Student: One phenylalanine, in a loop of the target, has both helices of this minibinder resting against it. The target is a bacterial peptidyl-prolyl cis-trans isomerase.

Target sequence: MKLKLSLLLSLFAFILFSSCNEEETFDEKWKLDNEAQFSKISSNSEYSKINSTSGIGFIMYKVIESGEGEVSPIFTDVVKVRYTGWYKSDWTKPDKYNDDKGNVIINKVVFDTTSKNDVPRSFSVNGVVDGFSTALQHMKVGDKWEVWMPWRLAYGVTGKGNIPGYTTLVFEIELVEIVE

Starting binder sequence: LTEEELRAEIQAIIEVLKAIVMEIQAILGYLTYQIAKNSGGKYYDDDDYHPFYDFNYYDPDDENAGELGEIFDILVAIYEELLEIIAVLESILR

Co-folded model of the target and the binder:
């Protein structure tokens, strides 16, 4: 049994290595800035650490509200959540600021949110990014957390849509219900 | 093995399987990105920025998917079987 699993893991590692030379653009400064911001949060005593489900990293979180639930989701559950996801275009600047020409810059980029209509969305715990899945499995129903995810536990080197690769993501997550 | 030792072994297997599932999820995300590049970006849904590897499936009729599409389909099948195994093992522990 262990030998078959070890072979499977080796095959997946080979596939990953065979694919990783397809980088067309690389913003080293952006990567370093995002990693520095996560490192800063990792050193902040207001945040707590959880090792990821995959074992390749960890998230940092802060409790915004504690729920009264006693049960956390398991990996195969479906949950209903409210969330807001964001990052900053410049981690050294406030959420909103004026540039040197007086233009207002919206620095906090909210890329997805349920706050528009406040309706929870349903997701499989195993069908979300590693950092989000990790957080869900430690939350109780009614919890609201601010969760910081390094890029390896989020959208990785490729990013998604307008979210660049190597981006640290922040989610405010409210666990509303465990459906299964 | 005692019942307690057997349950601990089952839990350890579950944790390994969860790690593999998350690795496959990351590979599937990378493959959809590569397939989209080959097809001019038509597999990415830019309107859907949720926190999910929503495994945006490629168009099976798209001749640009090629071998990457075949690998993607195999990995999805493996991913789904692993989830079923995890569910069975979790039910045994409950």
């Amino acid at each position: 049994m262990k030998l078959k699993l070890s072979l499977l893991l080796s095959l997946f590692a080979f596939i990953l290595f065979s694919s990783c030379n397809e980088e067309e653009t690389f913003d080293e400064k952006w990567k370093l800035d995002n990693e520095a911001q996560f490192s800063k949060i990792s050193s902040n005593s207001e945040y707590s650490k959880i090792n990821s489900t995959s074992g390749i990293g960890f998230i940092m979180y802060k409790v915004i509200e504690s729920g009264e639930g006693e049960v956390s989701p398991i990996f195969t559950d479906v949950v209903k959540v409210r969330y807001t996801g964001w990052y900053k275009s410049d981690w050294t600047k406030p959420d909103k600021y004026n540039d040197d020409k007086g233009n207002v810059i919206i620095n906090k980029v909210v890329f997805d949110t349920t706050s528009k209509n406040d309706v929870p969305r349903s997701f499989s715990v195993n069908g979300v990014v590693d950092g989000f899945s990790t957080a869900l499995q430690h939350m109780k129903v009614g919890d609201k957390w601010e969760v910081w995810m390094p890029w390896r536990l989020a959208y990785g080197v490729t990013g998604k849509g307008n979210i660049p690769g190597y981006t640290t993501l922040v989610f405010e997550i409210e666990l509303v219900e465990i459906v299964e | 093995l005692t019942e307690e030792e057997l349950r601990a072994e089952i839990q350890a297997i579950i944790e390994v399987l969860k790690a593999i599932v998350m690795e496959i999820q990351a590979i599937l995300g990378y493959l959809t990105y590569q397939i989209a590049k080959n097809s001019g970006g038509k597999y990415y849904d830019d309107d859907d920025y949720h926190p999910f590897y929503d495994f945006n499936y490629y168009d099976p009729d798209d001749e640009n998917a090629g071998e990457l599409g075949e690998i993607f389909d195999i990995l999805v099948a493996i991913y789904e079987e692993l989830l079923e195994i995890i569910a069975v093992l979790e039910s045994i522990l409950r």

How should I read the results?

Tutor: Every structure and effect on binding here is computed, not measured. That phenylalanine is target F75. Each round changes the binder and is compared with the parent sequence, the best design so far.

Student: What does Y30A do? In the first helix, binder Y30 rests on target T158.

Tutor: Predicted affinity is lower, so Y30 stays. The variant has no reliable modelled placement, so losing the ring's packing is only a possible cause.

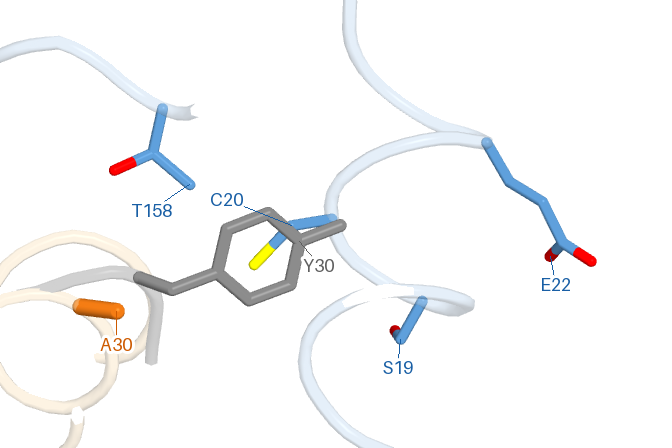
Binder Y30A is shown near target T158, with the old side chain gray, the new one orange and target residues blue. Here and below, any dashes link polar atoms that lie close in one sampled model; only those that persist from model to model count as bonds in the text.

Student: And D54A? Binder loop residue D54 just grazes target G127 and K160.

Tutor: Predicted affinity is higher, and this becomes the parent sequence. A54 makes a backbone hydrogen bond with target G127. Binder F52 gains one with target V129 and packs against target F171, while binder Y49 lets go of target G161 and N162. Removing the charged side chain may let the loop settle differently.

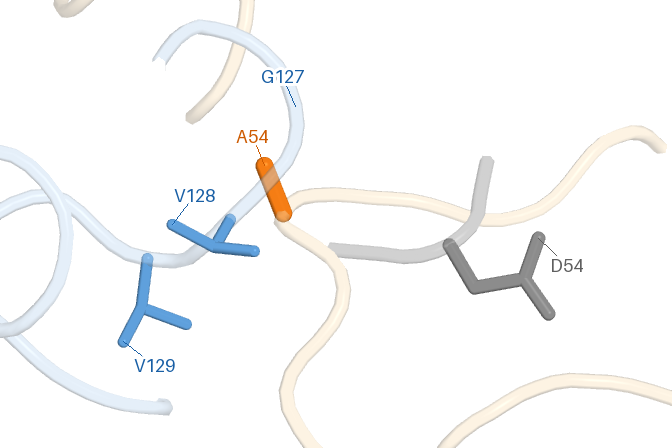
D54A is shown by target G127, V128 and V129, with the old binder overlaid on the new pose.

Student: What about Y30G+P51I? Y30 meets target T158, while P51 touches target D112 and hydrogen-bonds through its backbone to target Y155.

Tutor: The pair has lower predicted affinity and is dropped. No dependable pose emerges. Glycine may loosen the helix and losing proline may relax the loop, but their effects cannot be separated.

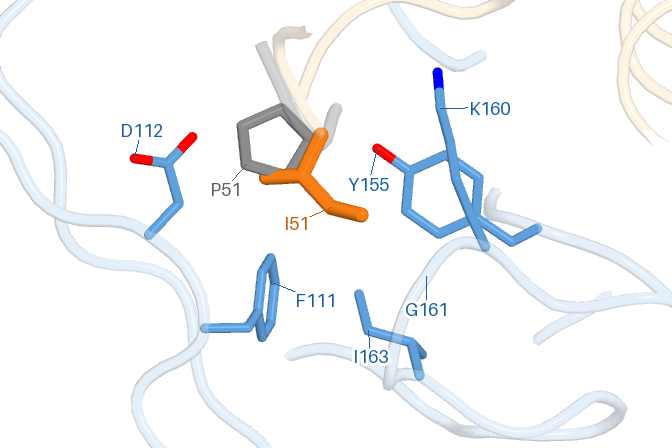
P51I is shown near target F111, D112 and Y155.

Student: How does F52L fare? F52 sits among target Y83, F123, V128, F132 and F171, its backbone hydrogen-bonded to target V129 and Y155.

Tutor: Predicted affinity is much higher, and L52 joins A54 in the parent sequence. Leucine keeps the same partners, so the contacts alone do not explain the gain. Perhaps its smaller, branched side chain fits this aromatic pocket with less strain.

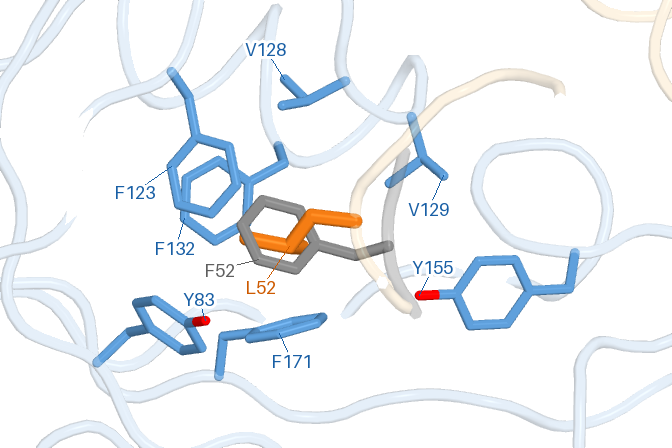
F52L is shown among target Y83, F123, F132 and F171.

Student: What happens with M22W? M22 lies against target T53, S54, F75 and D130.

Tutor: It lowers predicted affinity, so methionine remains. W22 hydrogen-bonds to target T53 and reaches target V129 and S133, but binder A19 loses target S54. The bulky ring may displace the helix despite adding contacts.

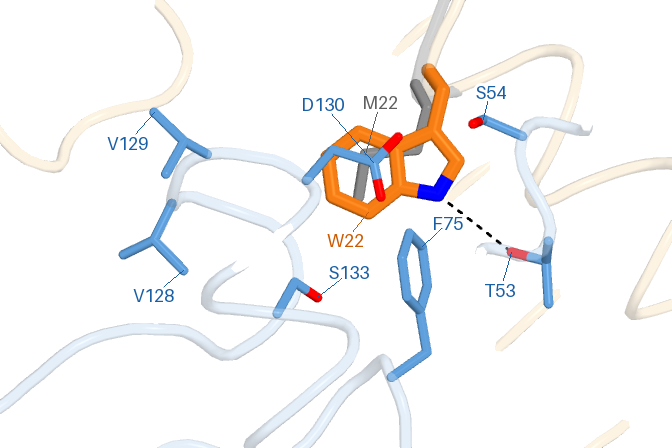
M22W is shown by target T53, F75 and D130, with the old binder overlaid on the new pose.

Student: And Y53F? Y53 leans on target F123, with a backbone hydrogen bond to target K160.

Tutor: Predicted affinity is essentially unchanged, and the parent sequence stands. F53 preserves both interactions, suggesting that the hydroxyl adds little.

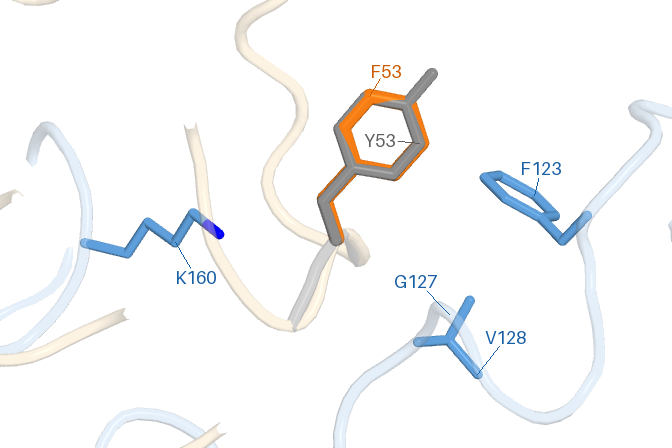
Y53F is shown beside target F123 and K160.

Student: What about Y33F, where the tyrosine touches target T158?

Tutor: Predicted affinity holds about level, so Y33 is retained. Phenylalanine also touches target T158, so the ring probably supplies that contact.

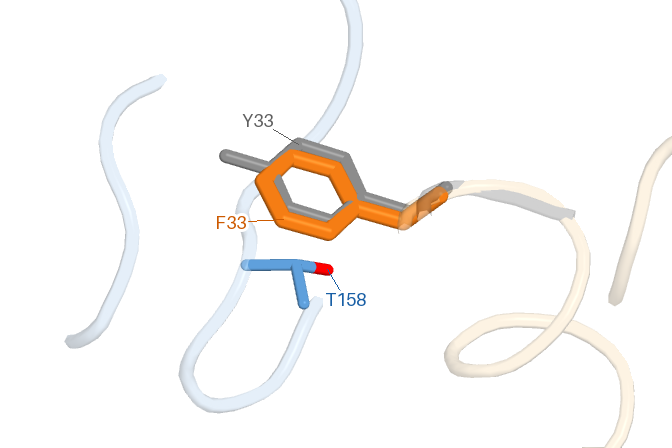
Y33F is shown by target T158, with the old binder overlaid on the new pose.

Student: What does L52S do? L52 occupies the pocket lined by target Y83, F123, V128, F132 and F171.

Tutor: Predicted affinity falls, and leucine stays. Serine hydrogen-bonds to target D112 and still touches target F123, but loses the other pocket walls and the backbone bonds to target V129 and Y155. New polar contacts apparently cannot replace buried hydrophobic surface.

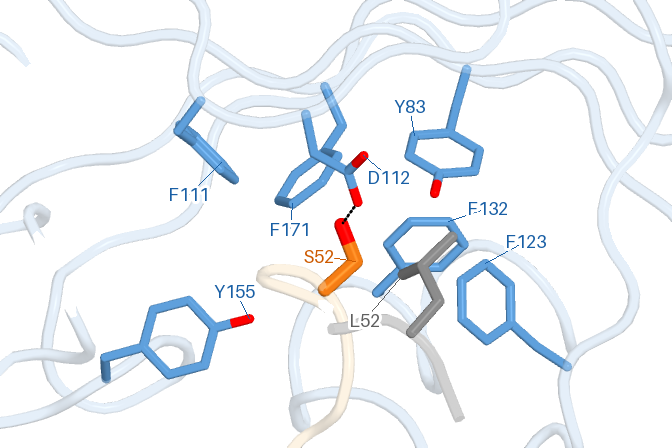
L52S is shown with target Y83, D112, F123 and F132.

Student: And Y30G+L52A, changing the residue on target T158 along with the one in the pocket?

Tutor: Predicted affinity is much lower, and neither is kept. A52 retains the backbone bonds but no longer reaches target Y83 or F171, while G30 leaves target T158 and only brushes target F17. An underfilled pocket and a more flexible helix could both contribute.

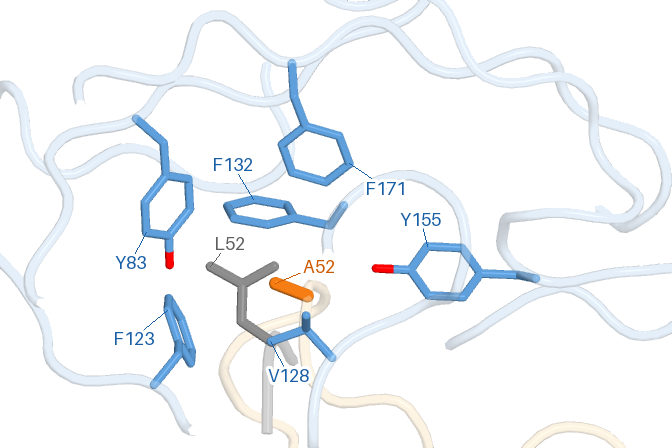
L52A is shown among target Y83, F123, F132 and F171.

Student: How about Y53T+R94I? Y53 contacts target F123 and K160, while R94 has no consistent partner.

Tutor: This round gives much lower predicted affinity and is set aside. T53 adds a hydrogen bond to target K160 but loses target F123, I94 remains unengaged, and the binder shifts position. Losing the ring is a plausible cause, though that change is not isolated.

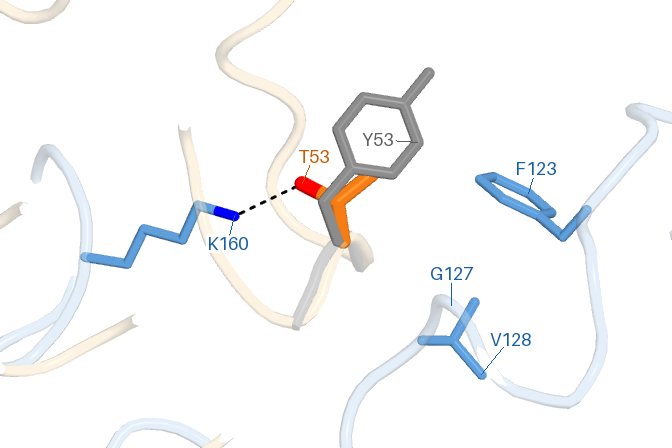
Y53T is shown near target F123 and K160.

Student: What follows from K18R+D45S? K18 lies against target T53 and F75 and hydrogen-bonds to target Q137, while D45 makes no lasting contact.

Tutor: Predicted affinity drops sharply, so the parent sequence stands. R18 keeps only target F75, and S45 finds no partner. Binder A19 and M22 also lose target S54 and T53, respectively. Arginine's broader tip may fit poorly despite its matching charge, although D45S could contribute.

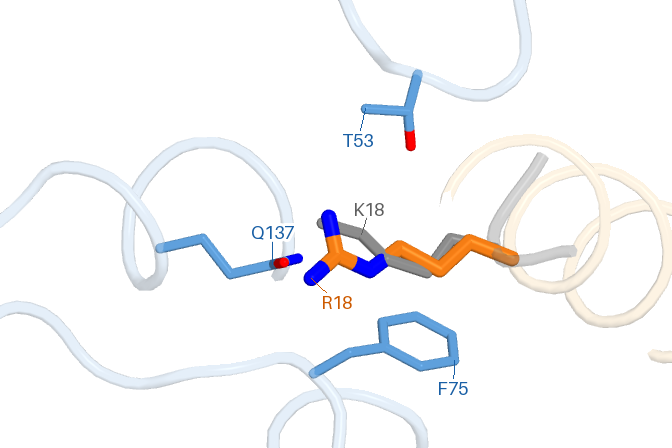
K18R is shown with target T53, F75 and Q137.

Student: And Y33T+E90M? Y33 touches target T158. In the second helix, E90 rests on target I74 and T76 and hydrogen-bonds to the latter.

Tutor: Together they lower predicted affinity and are discarded. Both new residues keep their packing partners, but M90 loses the hydrogen bond, and binder K18 loses its bond to target Q137. Those polar losses may matter, as may the smaller side chain at binder position 33.

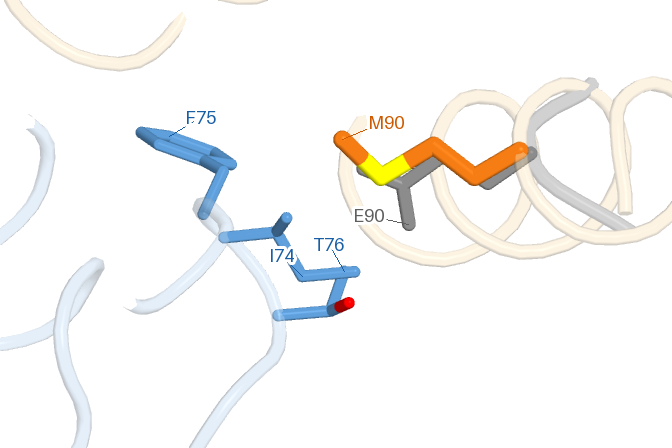
E90M is shown by target I74, F75 and T76, with the old binder overlaid on the new pose.

Student: What about E23R+Y79R? E23 has no stable target contact, and Y79 only skims target N126.

Tutor: Predicted affinity is higher, and both enter the parent sequence. R23 hydrogen-bonds to the backbone of target S54, while R79 lightly brushes target N126 and G127. Arginine's long reach to a backbone carbonyl could explain the gain, but the credit belongs to the pair.

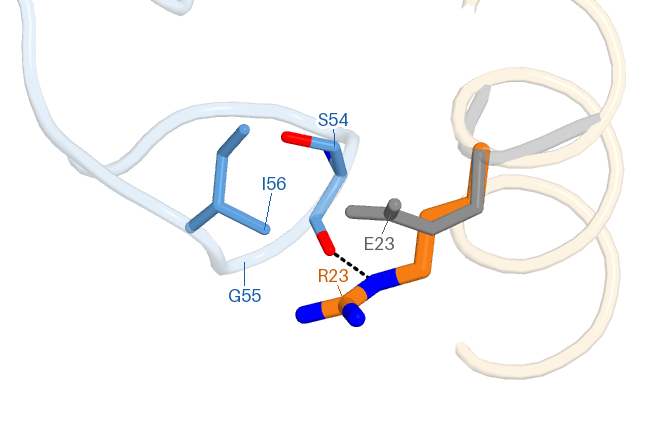
E23R is shown by target S54, G55 and I56, with the old binder overlaid on the new pose.

Student: How does L75F fare? Binder L75 has no persistent partner in this parent sequence.

Tutor: Predicted affinity is about the same, so leucine remains. The new phenylalanine also finds no steady contact, which probably explains the indifference.

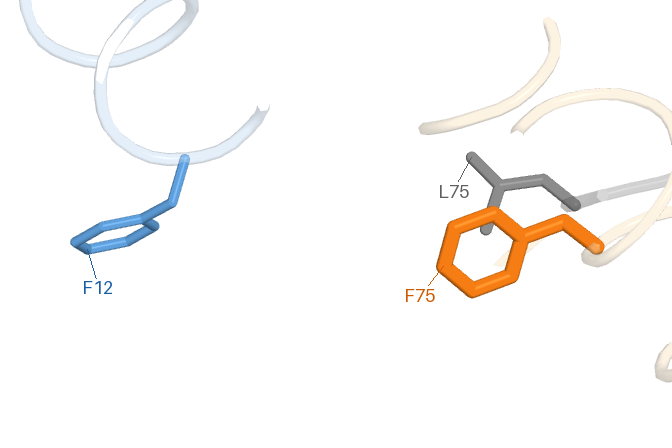
Binder L75F is shown with target F12.

Student: And K18L+R79Q? K18 engages target T53, F75 and Q137, while R79 grazes target N126 and G127.

Tutor: The result is much lower predicted affinity, and neither is carried forward. L18 retains only target F75, and Q79 has no regular partner. As with R18, the contacts to target T53 and Q137 vanish. That suggests lysine fits specifically, though both rounds include another change.

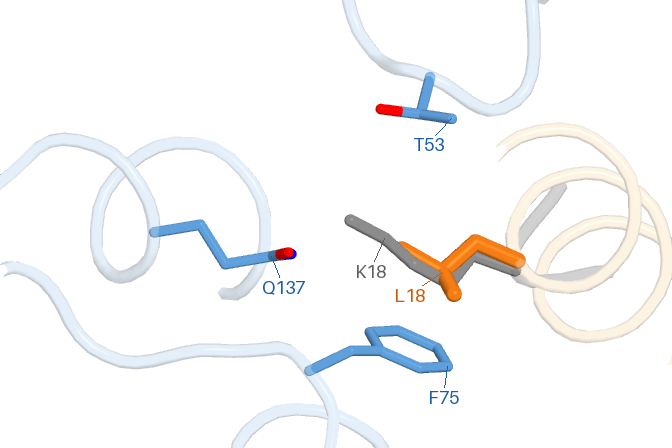
K18L is shown with target T53, F75 and Q137.

Student: Which design is best overall?

Tutor: The one carrying E23R+F52L+D54A+Y79R, with much higher predicted affinity than the start and a confidently modelled interface.

Its sequence is: LTEEELRAEIQAIIEVLKAIVMRIQAILGYLTYQIAKNSGGKYYDDDDYHPLYAFNYYDPDDENAGELGEIFDILVAIREELLEIIAVLESILR

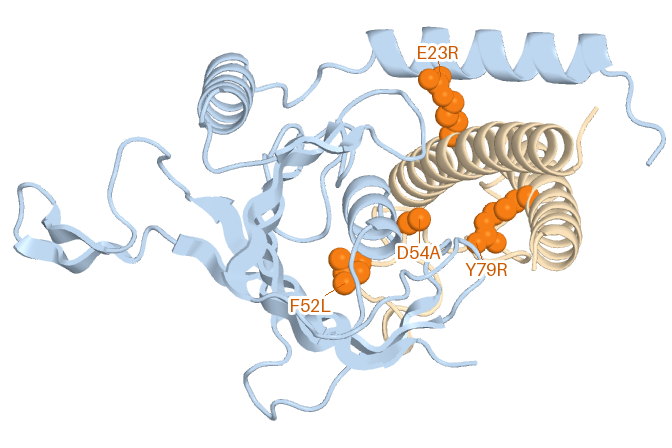
The final complex shows the target in pale blue and the binder in pale orange, with side chains that differ from the start as orange spheres.

Student: So what does this target want from a binder?

Tutor: The predictions favor a binder loop that places L52 in the pocket of target Y83, F123, F132 and F171, with backbone hydrogen bonds to target G127, V129 and Y155. Leucine is preferred there to phenylalanine or serine. Beside it, they favor alanine over aspartate at binder position 54, and probably an aromatic ring at 53.

On the binder helices, they favor M22 over tryptophan against target F75, and Y30 over alanine against target T158. Paired changes give more tentative support to binder K18 bonding with target Q137, binder E90 with target T76, and arginines at binder positions 23 and 79. The predictions argue against underfilling the pocket, stripping away contacting tyrosine rings, or trading those hydrogen-bonding side chains for hydrophobic ones.